# Recognizing a lactobacillus glyoxalase-family protein with a helical minibinder

The target is a glyoxalase/fosfomycin resistance/dioxygenase domain-containing protein from Lactobacillaceae, and the sequence used here may be just one domain of it.

Target sequence: MKTRVVLYVNDVDMSVDFWTMEFGGEVSDRQTLNGGYQNVIVKVSSEMELSIFPKDYIQIYAPEIPETVPSLMFFSEDFYHLHEEILSASEISEVNGVLTFNFQDPEGNMFVMAKA

Its site combines helical surfaces with neighboring loops and a little strand, and it mixes many acidic side chains with exposed hydrophobic ones. The binder has 90 residues and meets the site with its first and third helices.

Starting binder: MEDIEERRRRRLKKYVKKFKRRKKKLEDIAKNDFGEELKEDMKEFNRVWNEMKDIEKQRKLDYKKQRPVKKELRDLMYKIMAKIRELRRR

A model of the two together, with the target as the first chain:
Amino acid sequence: MKTRVVLYVNDVDMSVDFWTMEFGGEVSDRQTLNGGYQNVIVKVSSEMELSIFPKDYIQIYAPEIPETVPSLMFFSEDFYHLHEEILSASEISEVNGVLTFNFQDPEGNMFVMAKA
Amino acid sequence: MEDIEERRRRRLKKYVKKFKRRKKKLEDIAKNDFGEELKEDMKEFNRVWNEMKDIEKQRKLDYKKQRPVKKELRDLMYKIMAKIRELRRR
């Protein structure tokens, strides 16, 4: 099973830069939408992709769709490397025996990284 | 563990290259569209950019000094892009 999570963002380019350069994902597809907008697919693991999706498109073409961003927790063996690369990373803490830190995307959405 | 200093220098160079492209885009917008509205923002962005360039030139990278400057540059970029979006909605 593969999961794709949609992240609604104001600036697709800045979000893609974050999810690739800081987070370490890879662009796997670019999908043209009506009105010249783009949805960019970023592969973050073999089983998970992110859809970096423009809020402007939803507001214009499908305003009935909620543009909420889900809370996500990522488990990574590259935990310490990612802590160094992700500029918004909090101090490392321990929750129920698991090392974690919080981080934000360019839009201010909060996420959690956990040590696998 | 791979060579931490070498990895950090490679990552900084890649980061600077990425932001240089973004800086050029902002300069074009400031020159052609919203010059007065962005004047002070671009001045502050350029100040921090020059600080980043100075760090890049150092023979031995100071990671503790580098990270706050990267964060400030990124935050300024986000602020300016948000302001451009607002200006275009009018």

All structures and effects described here come from a prediction model and may not reflect real binding. Every mutation is in the binder, and each trial is built on the best design so far and compared with it.

## The Asp11 patch and the stretch from His83 to Leu87

Trial 1 makes Met81Arg in helix 3, where the methionine only grazes the target's Asp11. The variant is predicted to outperform the starting design by a wide margin and becomes the best design so far. Arg81 forms salt bridges with the target's Asp11 and Asp13 and packs against Asp11 and Met14. Arginine probably suits this spot because its aliphatic stem can lie on the methionine while its broad, charged tip reaches both carboxylates.

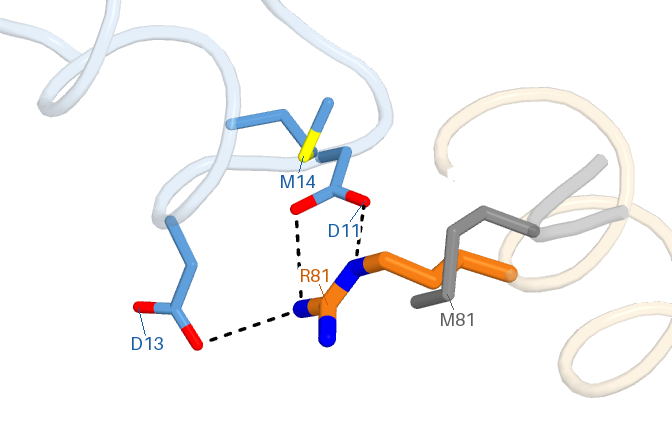
Met81Arg beside the target's Asp11, Asp13 and Met14, with the old side chain in gray, the new one in orange and target residues in blue. The close-ups each come from a single predicted structure, whose polar contacts are dashed; a bond that most other predictions lack is treated as absent in the text.

Trial 2 combines Arg8His and Arg11Leu in helix 1 with Tyr63Phe in helix 3. The arginines pair with the target's Glu84 and Glu85, respectively, and Tyr63 packs on Glu84 and hydrogen-bonds to its backbone. Benchmarked against the best design so far, the variant ranks far lower for predicted binding and is discarded. The model cannot place it reliably on the target, so its contacts are unknown. Removing neighboring positive charges opposite the glutamates is a plausible cause, though no mutation is isolated.

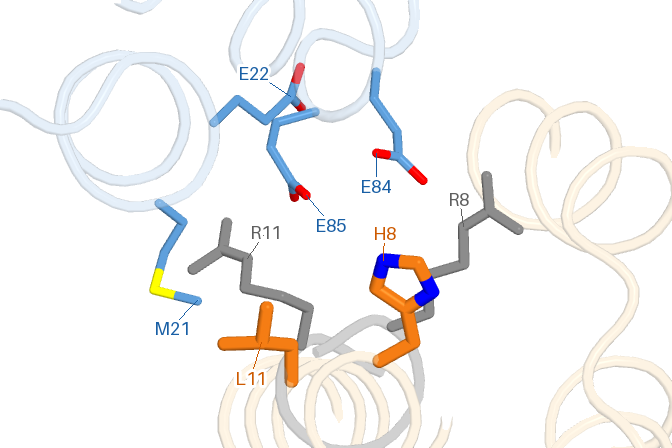
Arg11Leu and Arg8His, laid onto the earlier design's pose, near the target's Met21, Glu22, Glu84 and Glu85.

Trial 3 pairs Arg59Lys, at a loop position with no steady target contact, with Lys70Ala in helix 3, where the lysine rests on the target's Leu87. It seems from the model that the variant binds more strongly, and both mutations are carried forward. Ala70 still packs on Leu87, Lys59 makes no lasting contact, and the binder's Arg11 gains a hydrogen bond to the backbone of the target's Glu85. A methyl group may cover the leucine adequately without bringing a charge near it, but the credit cannot be divided.

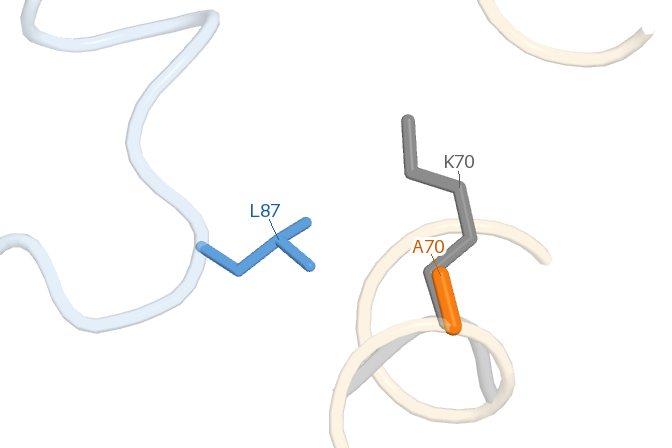
Lys70Ala next to the target's Leu87.

Trial 4 introduces Met52Leu, Tyr63Phe and Arg67Lys. Met52, in helix 2, has no steady target contact, Tyr63 holds the target's Glu84 as before, and Arg67 hydrogen-bonds to the backbone of Glu84, Ile86 and Leu87. The variant is predicted to outperform the best design so far and replaces it. Leu52 stays off the interface, Phe63 only brushes Glu84, and Lys67 bonds to the backbone of the target's His83 and Ile86 while packing on Leu87. The binder's Arg74 and Tyr78 also gain contacts with the target's Pro106 and Asn10, respectively. Lysine's compact ammonium group may fit these backbone carbonyls well, although the mutations can only be judged together.

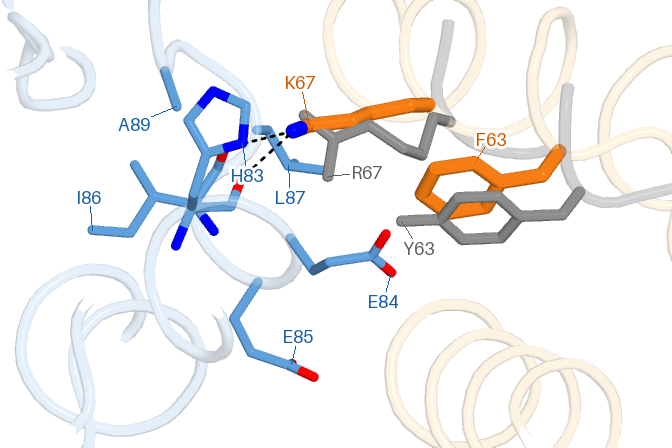
Arg67Lys and Tyr63Phe beside the target's His83, Glu84, Glu85, Ile86, Leu87 and Ala89.

## The Leu87 loop, the binder's periphery and the aspartates

Trial 5 makes Lys71Leu in helix 3, where the lysine packs on the target's Leu87 and Ser88. Set against the best design so far, it ranks about equally for predicted binding and is not adopted. Leucine covers the same residues, which suggests that the lysine contributes mainly through its hydrocarbon stem.

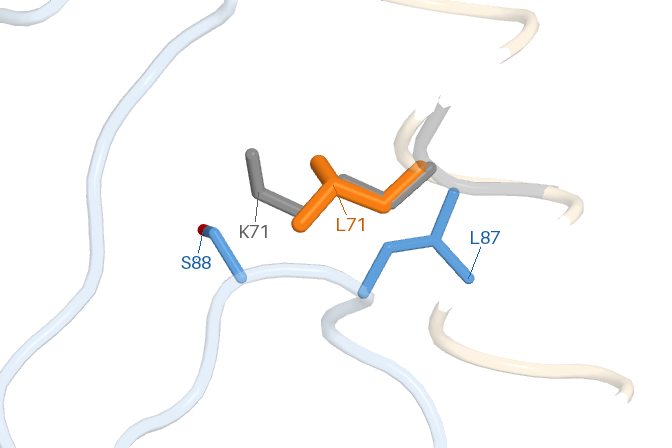
Lys71Leu against the target's Leu87 and Ser88.

Trial 6 makes Arg9Gln at a helix 1 position with no steady target contact. The variant appears in the model to bind about as strongly as the best design so far, and Arg9 stays. Glutamine does not engage the target either, so a positive charge without a partner seems dispensable here.

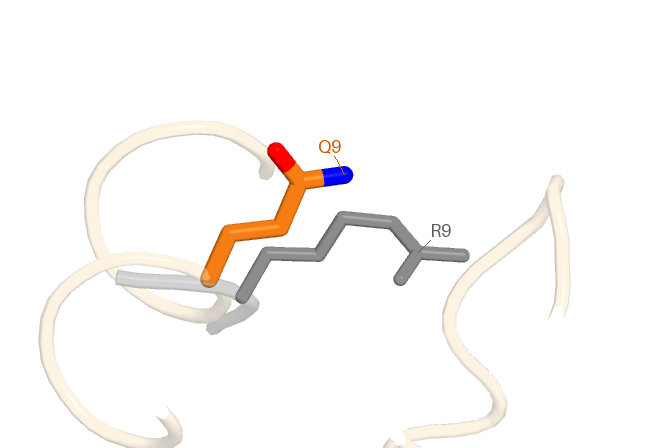
Arg9Gln, with no target residue close enough to be drawn.

Trial 7 makes Arg81Glu, replacing the side chain that bridges the target's Asp11 and Asp13 and lies on Met14. The variant is predicted to underperform severely and is dropped. Glu81 still packs on Met14 but puts a negative charge close to Asp11, which also loses its salt bridge with the binder's Arg85. A new pairing of the binder's Arg22 with Asp11 does not compensate. Methionine, arginine and glutamate together suggest that charge is what this patch chiefly responds to.

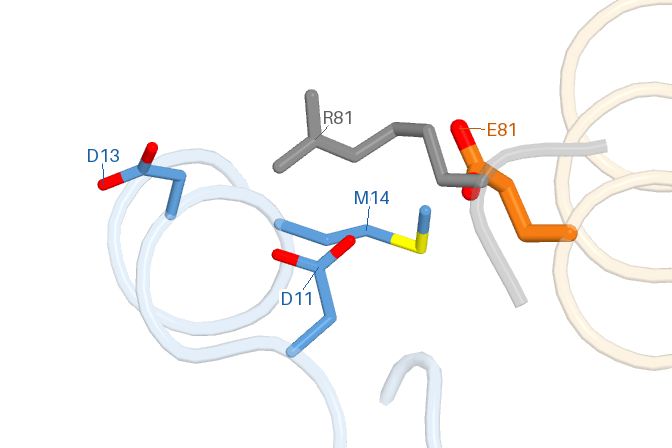
Arg81Glu near the target's Asp11, Asp13 and Met14.

## The surface around Met21 and Glu22, and positions beyond it

Trial 8 makes Tyr15Trp in helix 1. The tyrosine packs on the target's Met21, Glu22 and Leu87 and hydrogen-bonds to the backbone of Glu85. Benchmarked against the best design so far, the variant is level in predicted binding and is not kept. Tryptophan preserves the packing without the hydrogen bond, so aromatic coverage may matter more than the hydroxyl.

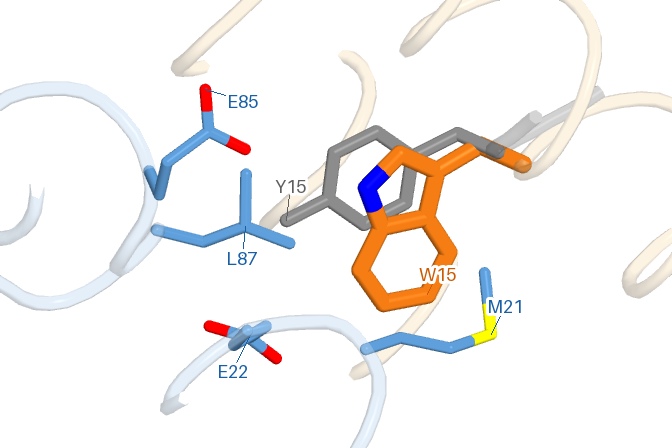
Tyr15Trp among the target's Met21, Glu22, Glu85 and Leu87.

Trial 9 combines Arg8Tyr, Phe63Ile and Arg74Met. Arg8 pairs with the target's Glu84, which Phe63 just brushes, while Arg74 in helix 3 pairs with Glu22 and packs on Pro106. The model suggests weaker binding, and the variant is set aside. Tyr8 packs on and hydrogen-bonds to Glu84, Ile63 has no steady contact, and Met74 lies on Leu87. The binder's Tyr78 also loses its hydrogen bond to the target's Glu107. Neutral contacts probably substitute poorly for the lost salt bridges, though each mutation's share is unknown.

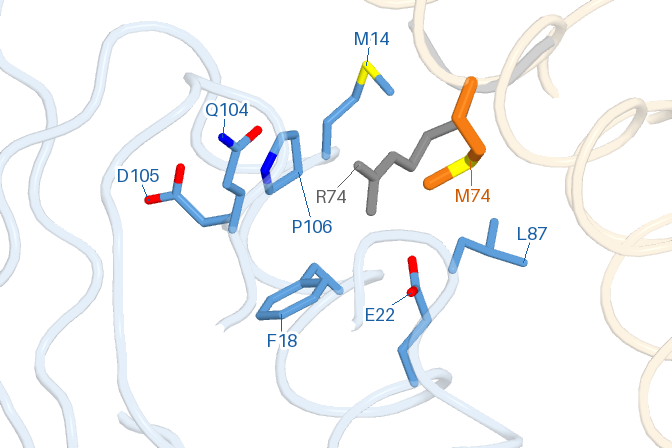
Arg74Met with the target's Met14, Phe18, Glu22, Leu87, Gln104, Asp105 and Pro106.

Trial 10 makes Gly35Pro in helix 2, where the glycine has no steady target contact. The variant is predicted to perform like the best design so far, which stands. Proline also stays off the interface, and its backbone constraint appears to be tolerated here.

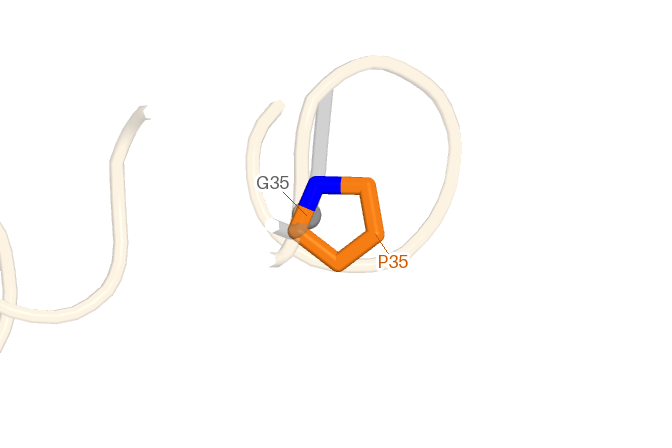
Gly35Pro, with no target residue near enough to be shown.

Trial 11 joins Tyr15Trp, Lys71Leu and Arg74Glu. Tyr15 lies on the target's Met21, Glu22 and Leu87, Lys71 on Leu87 and Ser88, and Arg74 reaches Glu22 and Pro106. Compared with the best design so far, the variant ranks lower for predicted binding and is not adopted. Trp15 and Leu71 keep their packing, whereas Glu74 sets a like charge near Glu22. Since the first two mutations each make little difference alone, the charge reversal is the likely cause.

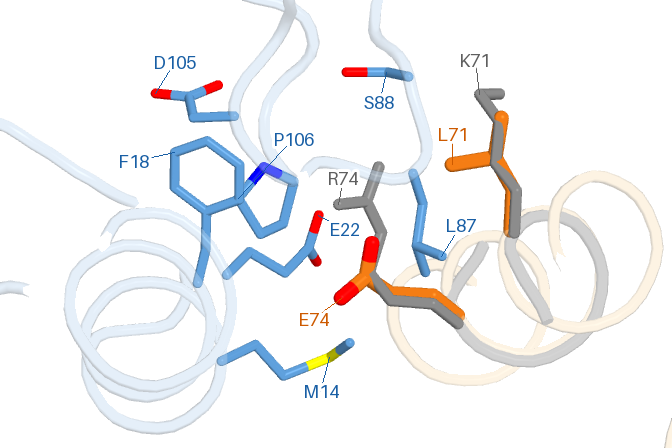
Arg74Glu and Lys71Leu near the target's Met14, Phe18, Glu22, Leu87, Ser88, Asp105 and Pro106.

Trial 12 makes Lys31Arg in helix 1, Leu61Val in a loop and Leu73Val in helix 3, all at positions without steady target contacts. Modelled binding seems about the same, and none is carried forward. The new residues also stay off the interface. Contacts shift elsewhere, including a salt bridge from the binder's Lys14 to the target's Glu85, with no evident net effect.

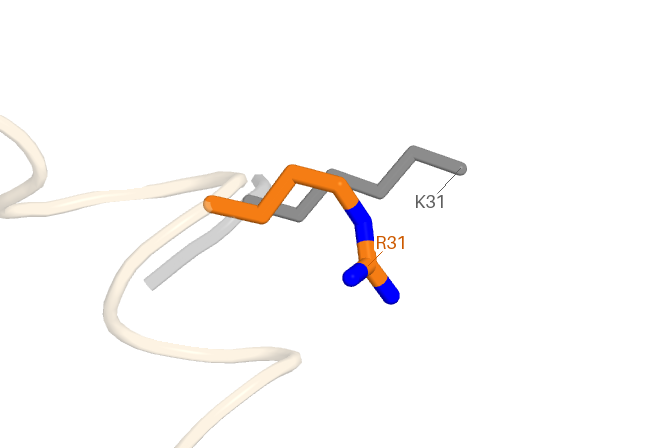
Lys31Arg, with no target residue within drawing range.

## Glu85, Ser88 and Asp17

Trial 13 makes Arg11Lys, where the arginine packs on and pairs with the target's Glu85. The variant is predicted to match the best design so far, and Arg11 stays. Lysine reproduces both interactions, suggesting that either long, positive side chain serves here.

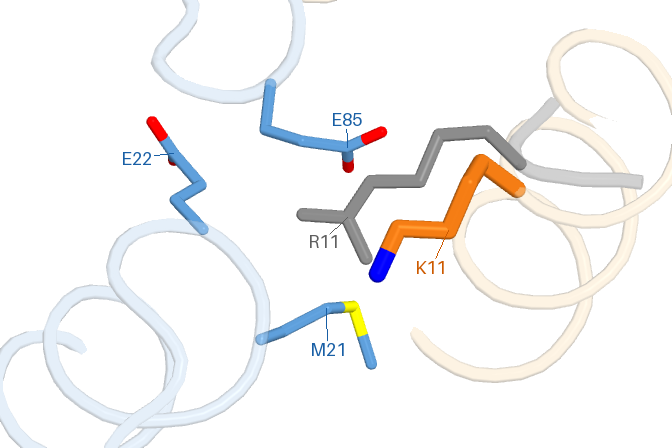
Arg11Lys beside the target's Met21, Glu22 and Glu85.

Trial 14 combines Asn50Lys, at a helix 2 position without steady target contact, with Lys71Leu, where the lysine covers the target's Leu87 and Ser88. Benchmarked against the best design so far, it ranks about equally for predicted binding and is not kept. Leu71 again preserves the packing. Lys50 finds no partner on the target, which probably explains why its charge adds nothing.

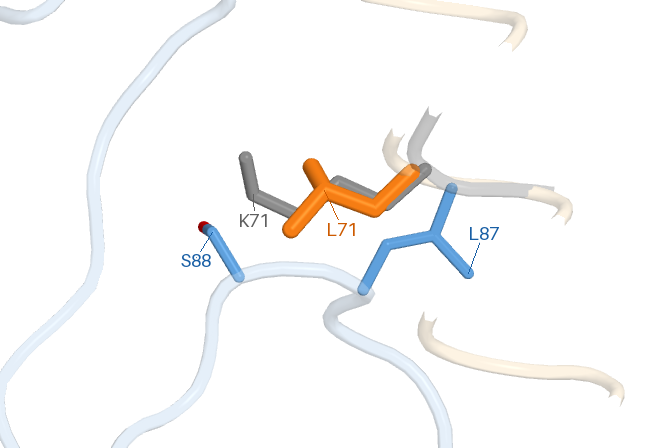
Lys71Leu beside the target's Leu87 and Ser88.

Trial 15 pairs Tyr15Trp with Lys18Phe in helix 1. Tyr15 covers the target's Met21, Glu22 and Leu87, while Lys18 packs on Asp17 and Met21 and forms a salt bridge with Asp17. The variant appears in the model to bind less strongly and is dropped. Both new rings keep the packing, but Phe18 cannot pair with Asp17. As Tyr15Trp alone changes little, that lost salt bridge is the likely cost.

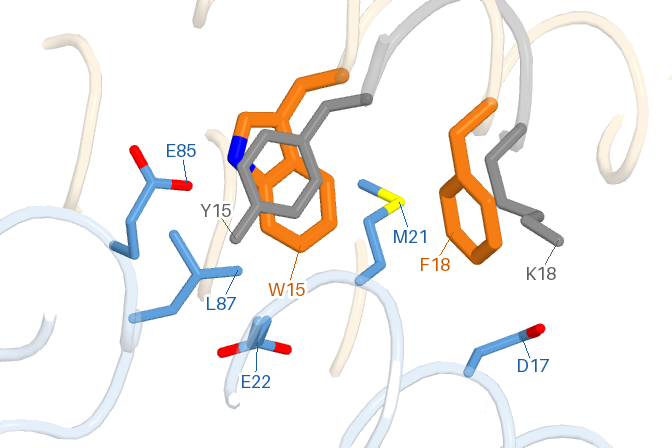
Tyr15Trp and Lys18Phe with the target's Asp17, Met21, Glu22, Glu85 and Leu87.

## Along helix 3 and across to helix 1

Trial 16 makes Phe63Tyr, Tyr78Leu and Arg81Lys. Phe63 grazes the target's Glu84, and Arg81 bridges Asp11 and Asp13. Tyr78 hydrogen-bonds to the target's Asn10 and Glu107 and packs on Asp11, Met14 and Glu107. The variant is predicted to fall far short of the best design so far and is discarded. Tyr63 regains its backbone bond to Glu84, but Leu78 offers only packing on Met14 and Pro106. Lys81 pairs with Asp11 alone, and the binder's Arg85 loses its bridge to that aspartate. The thinned polar network probably explains the drop, without singling out one mutation.

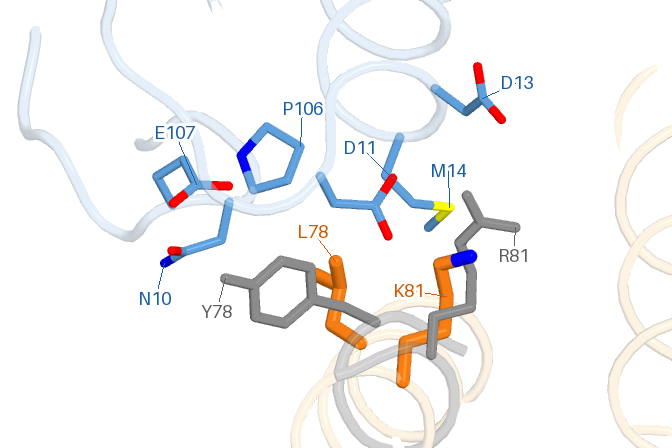
Tyr78Leu and Arg81Lys among the target's Asn10, Asp11, Asp13, Met14, Pro106 and Glu107.

Trial 17 combines Lys67Arg, Lys71Ala and Arg74His. Lys67 bonds to the backbone of the target's His83 and Ile86, Lys71 covers Leu87 and Ser88, and Arg74 engages Glu22 and Pro106. Measured against the best design so far, its predicted binding ranks far lower, and it is not adopted. Arg67 returns to its earlier backbone partners, while Ala71 and His74 scarcely reach the target. The shorter side chains are the likelier culprits, since they give up packing and the Glu22 salt bridge.

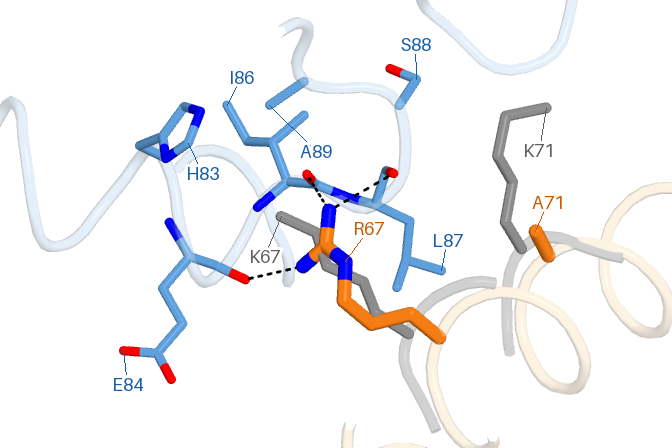
Lys67Arg and Lys71Ala beside the target's His83, Glu84, Ile86, Leu87, Ser88 and Ala89.

Trial 18 pairs Arg8His with Lys18Phe, replacing the salt-bridge partners of the target's Glu84 and Asp17, respectively. The model points to weaker binding, and neither mutation is kept. His8 makes no steady contact, and Phe18 packs on Asp17 and Met21 without a charge. The result echoes trial 15 and supports a role for the lysine, leaving the cost of Arg8His uncertain.

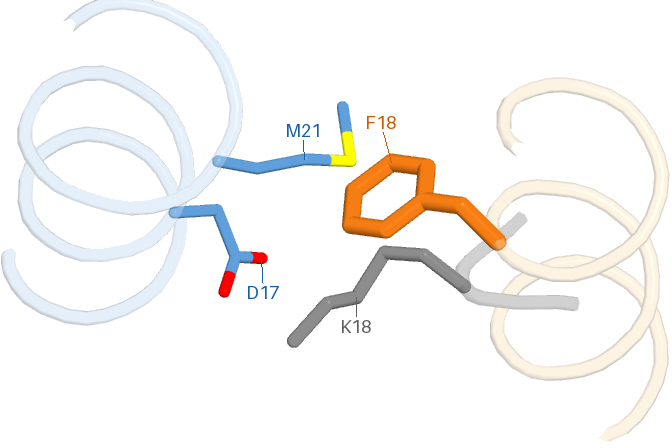
Lys18Phe against the target's Asp17 and Met21.

Trial 19 makes Arg22His in helix 1 and Lys67Leu in helix 3. Arg22 pairs with the target's Asp17, while Lys67 bonds to the backbone of His83 and Ile86 and packs on Leu87. The variant is predicted to underperform by a wide margin and is dropped. His22 makes a hydrogen bond to Asp17 in place of the salt bridge, and Leu67 retains only the packing. The binder's Lys71, Arg74 and Tyr78 also lose contacts. Either mutation could be responsible, as each removes a charged anchor.

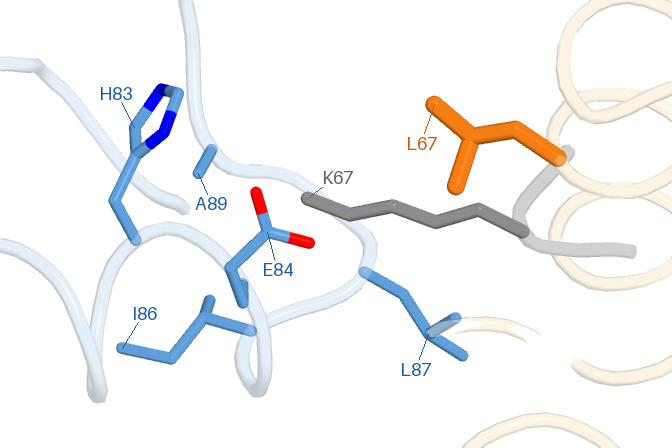
Lys67Leu near the target's His83, Glu84, Ile86, Leu87 and Ala89.

## The interface as a whole

The best design overall is the one from trial 4, carrying Met52Leu, Arg59Lys, Tyr63Phe, Arg67Lys, Lys70Ala and Met81Arg. It is predicted to bind far better than the starting design, with a confidently modelled interface.

Final binder: MEDIEERRRRRLKKYVKKFKRRKKKLEDIAKNDFGEELKEDMKEFNRVWNELKDIEKQKKLDFKKQKPVAKELRDLMYKIRAKIRELRRR

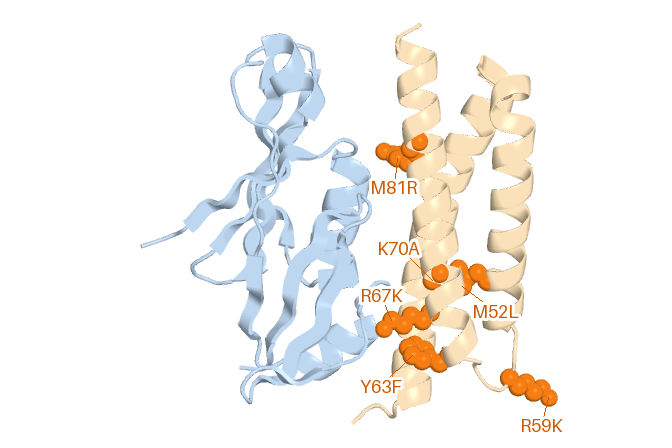
The final complex, with the target in pale blue, the binder in pale orange and side chains that differ from the start as orange spheres.

The predictions favor long, positive side chains placed directly opposite the target's carboxylates. The clearest case is the binder's Arg81, facing Asp11 and Asp13. Arg74 opposite Glu22 and Lys18 opposite Asp17 come next, and position 11 meets Glu85 about equally well as arginine or lysine. Evidence for the binder's Arg8, Arg22, the backbone-bonding Lys67 and the hydrogen-bonding Tyr78 comes only from combined mutations, but it favors keeping them.

Around the target's Met21 and Leu87, the model accepts several kinds of packing: tyrosine or tryptophan at binder position 15, lysine or leucine at 71, and a small alanine at 70. It disfavors acidic residues at 81 or 74, and designs that trade established salt bridges or hydrogen bonds for neutral or shorter side chains. Adding positive charge where no target partner is within reach brings no predicted benefit.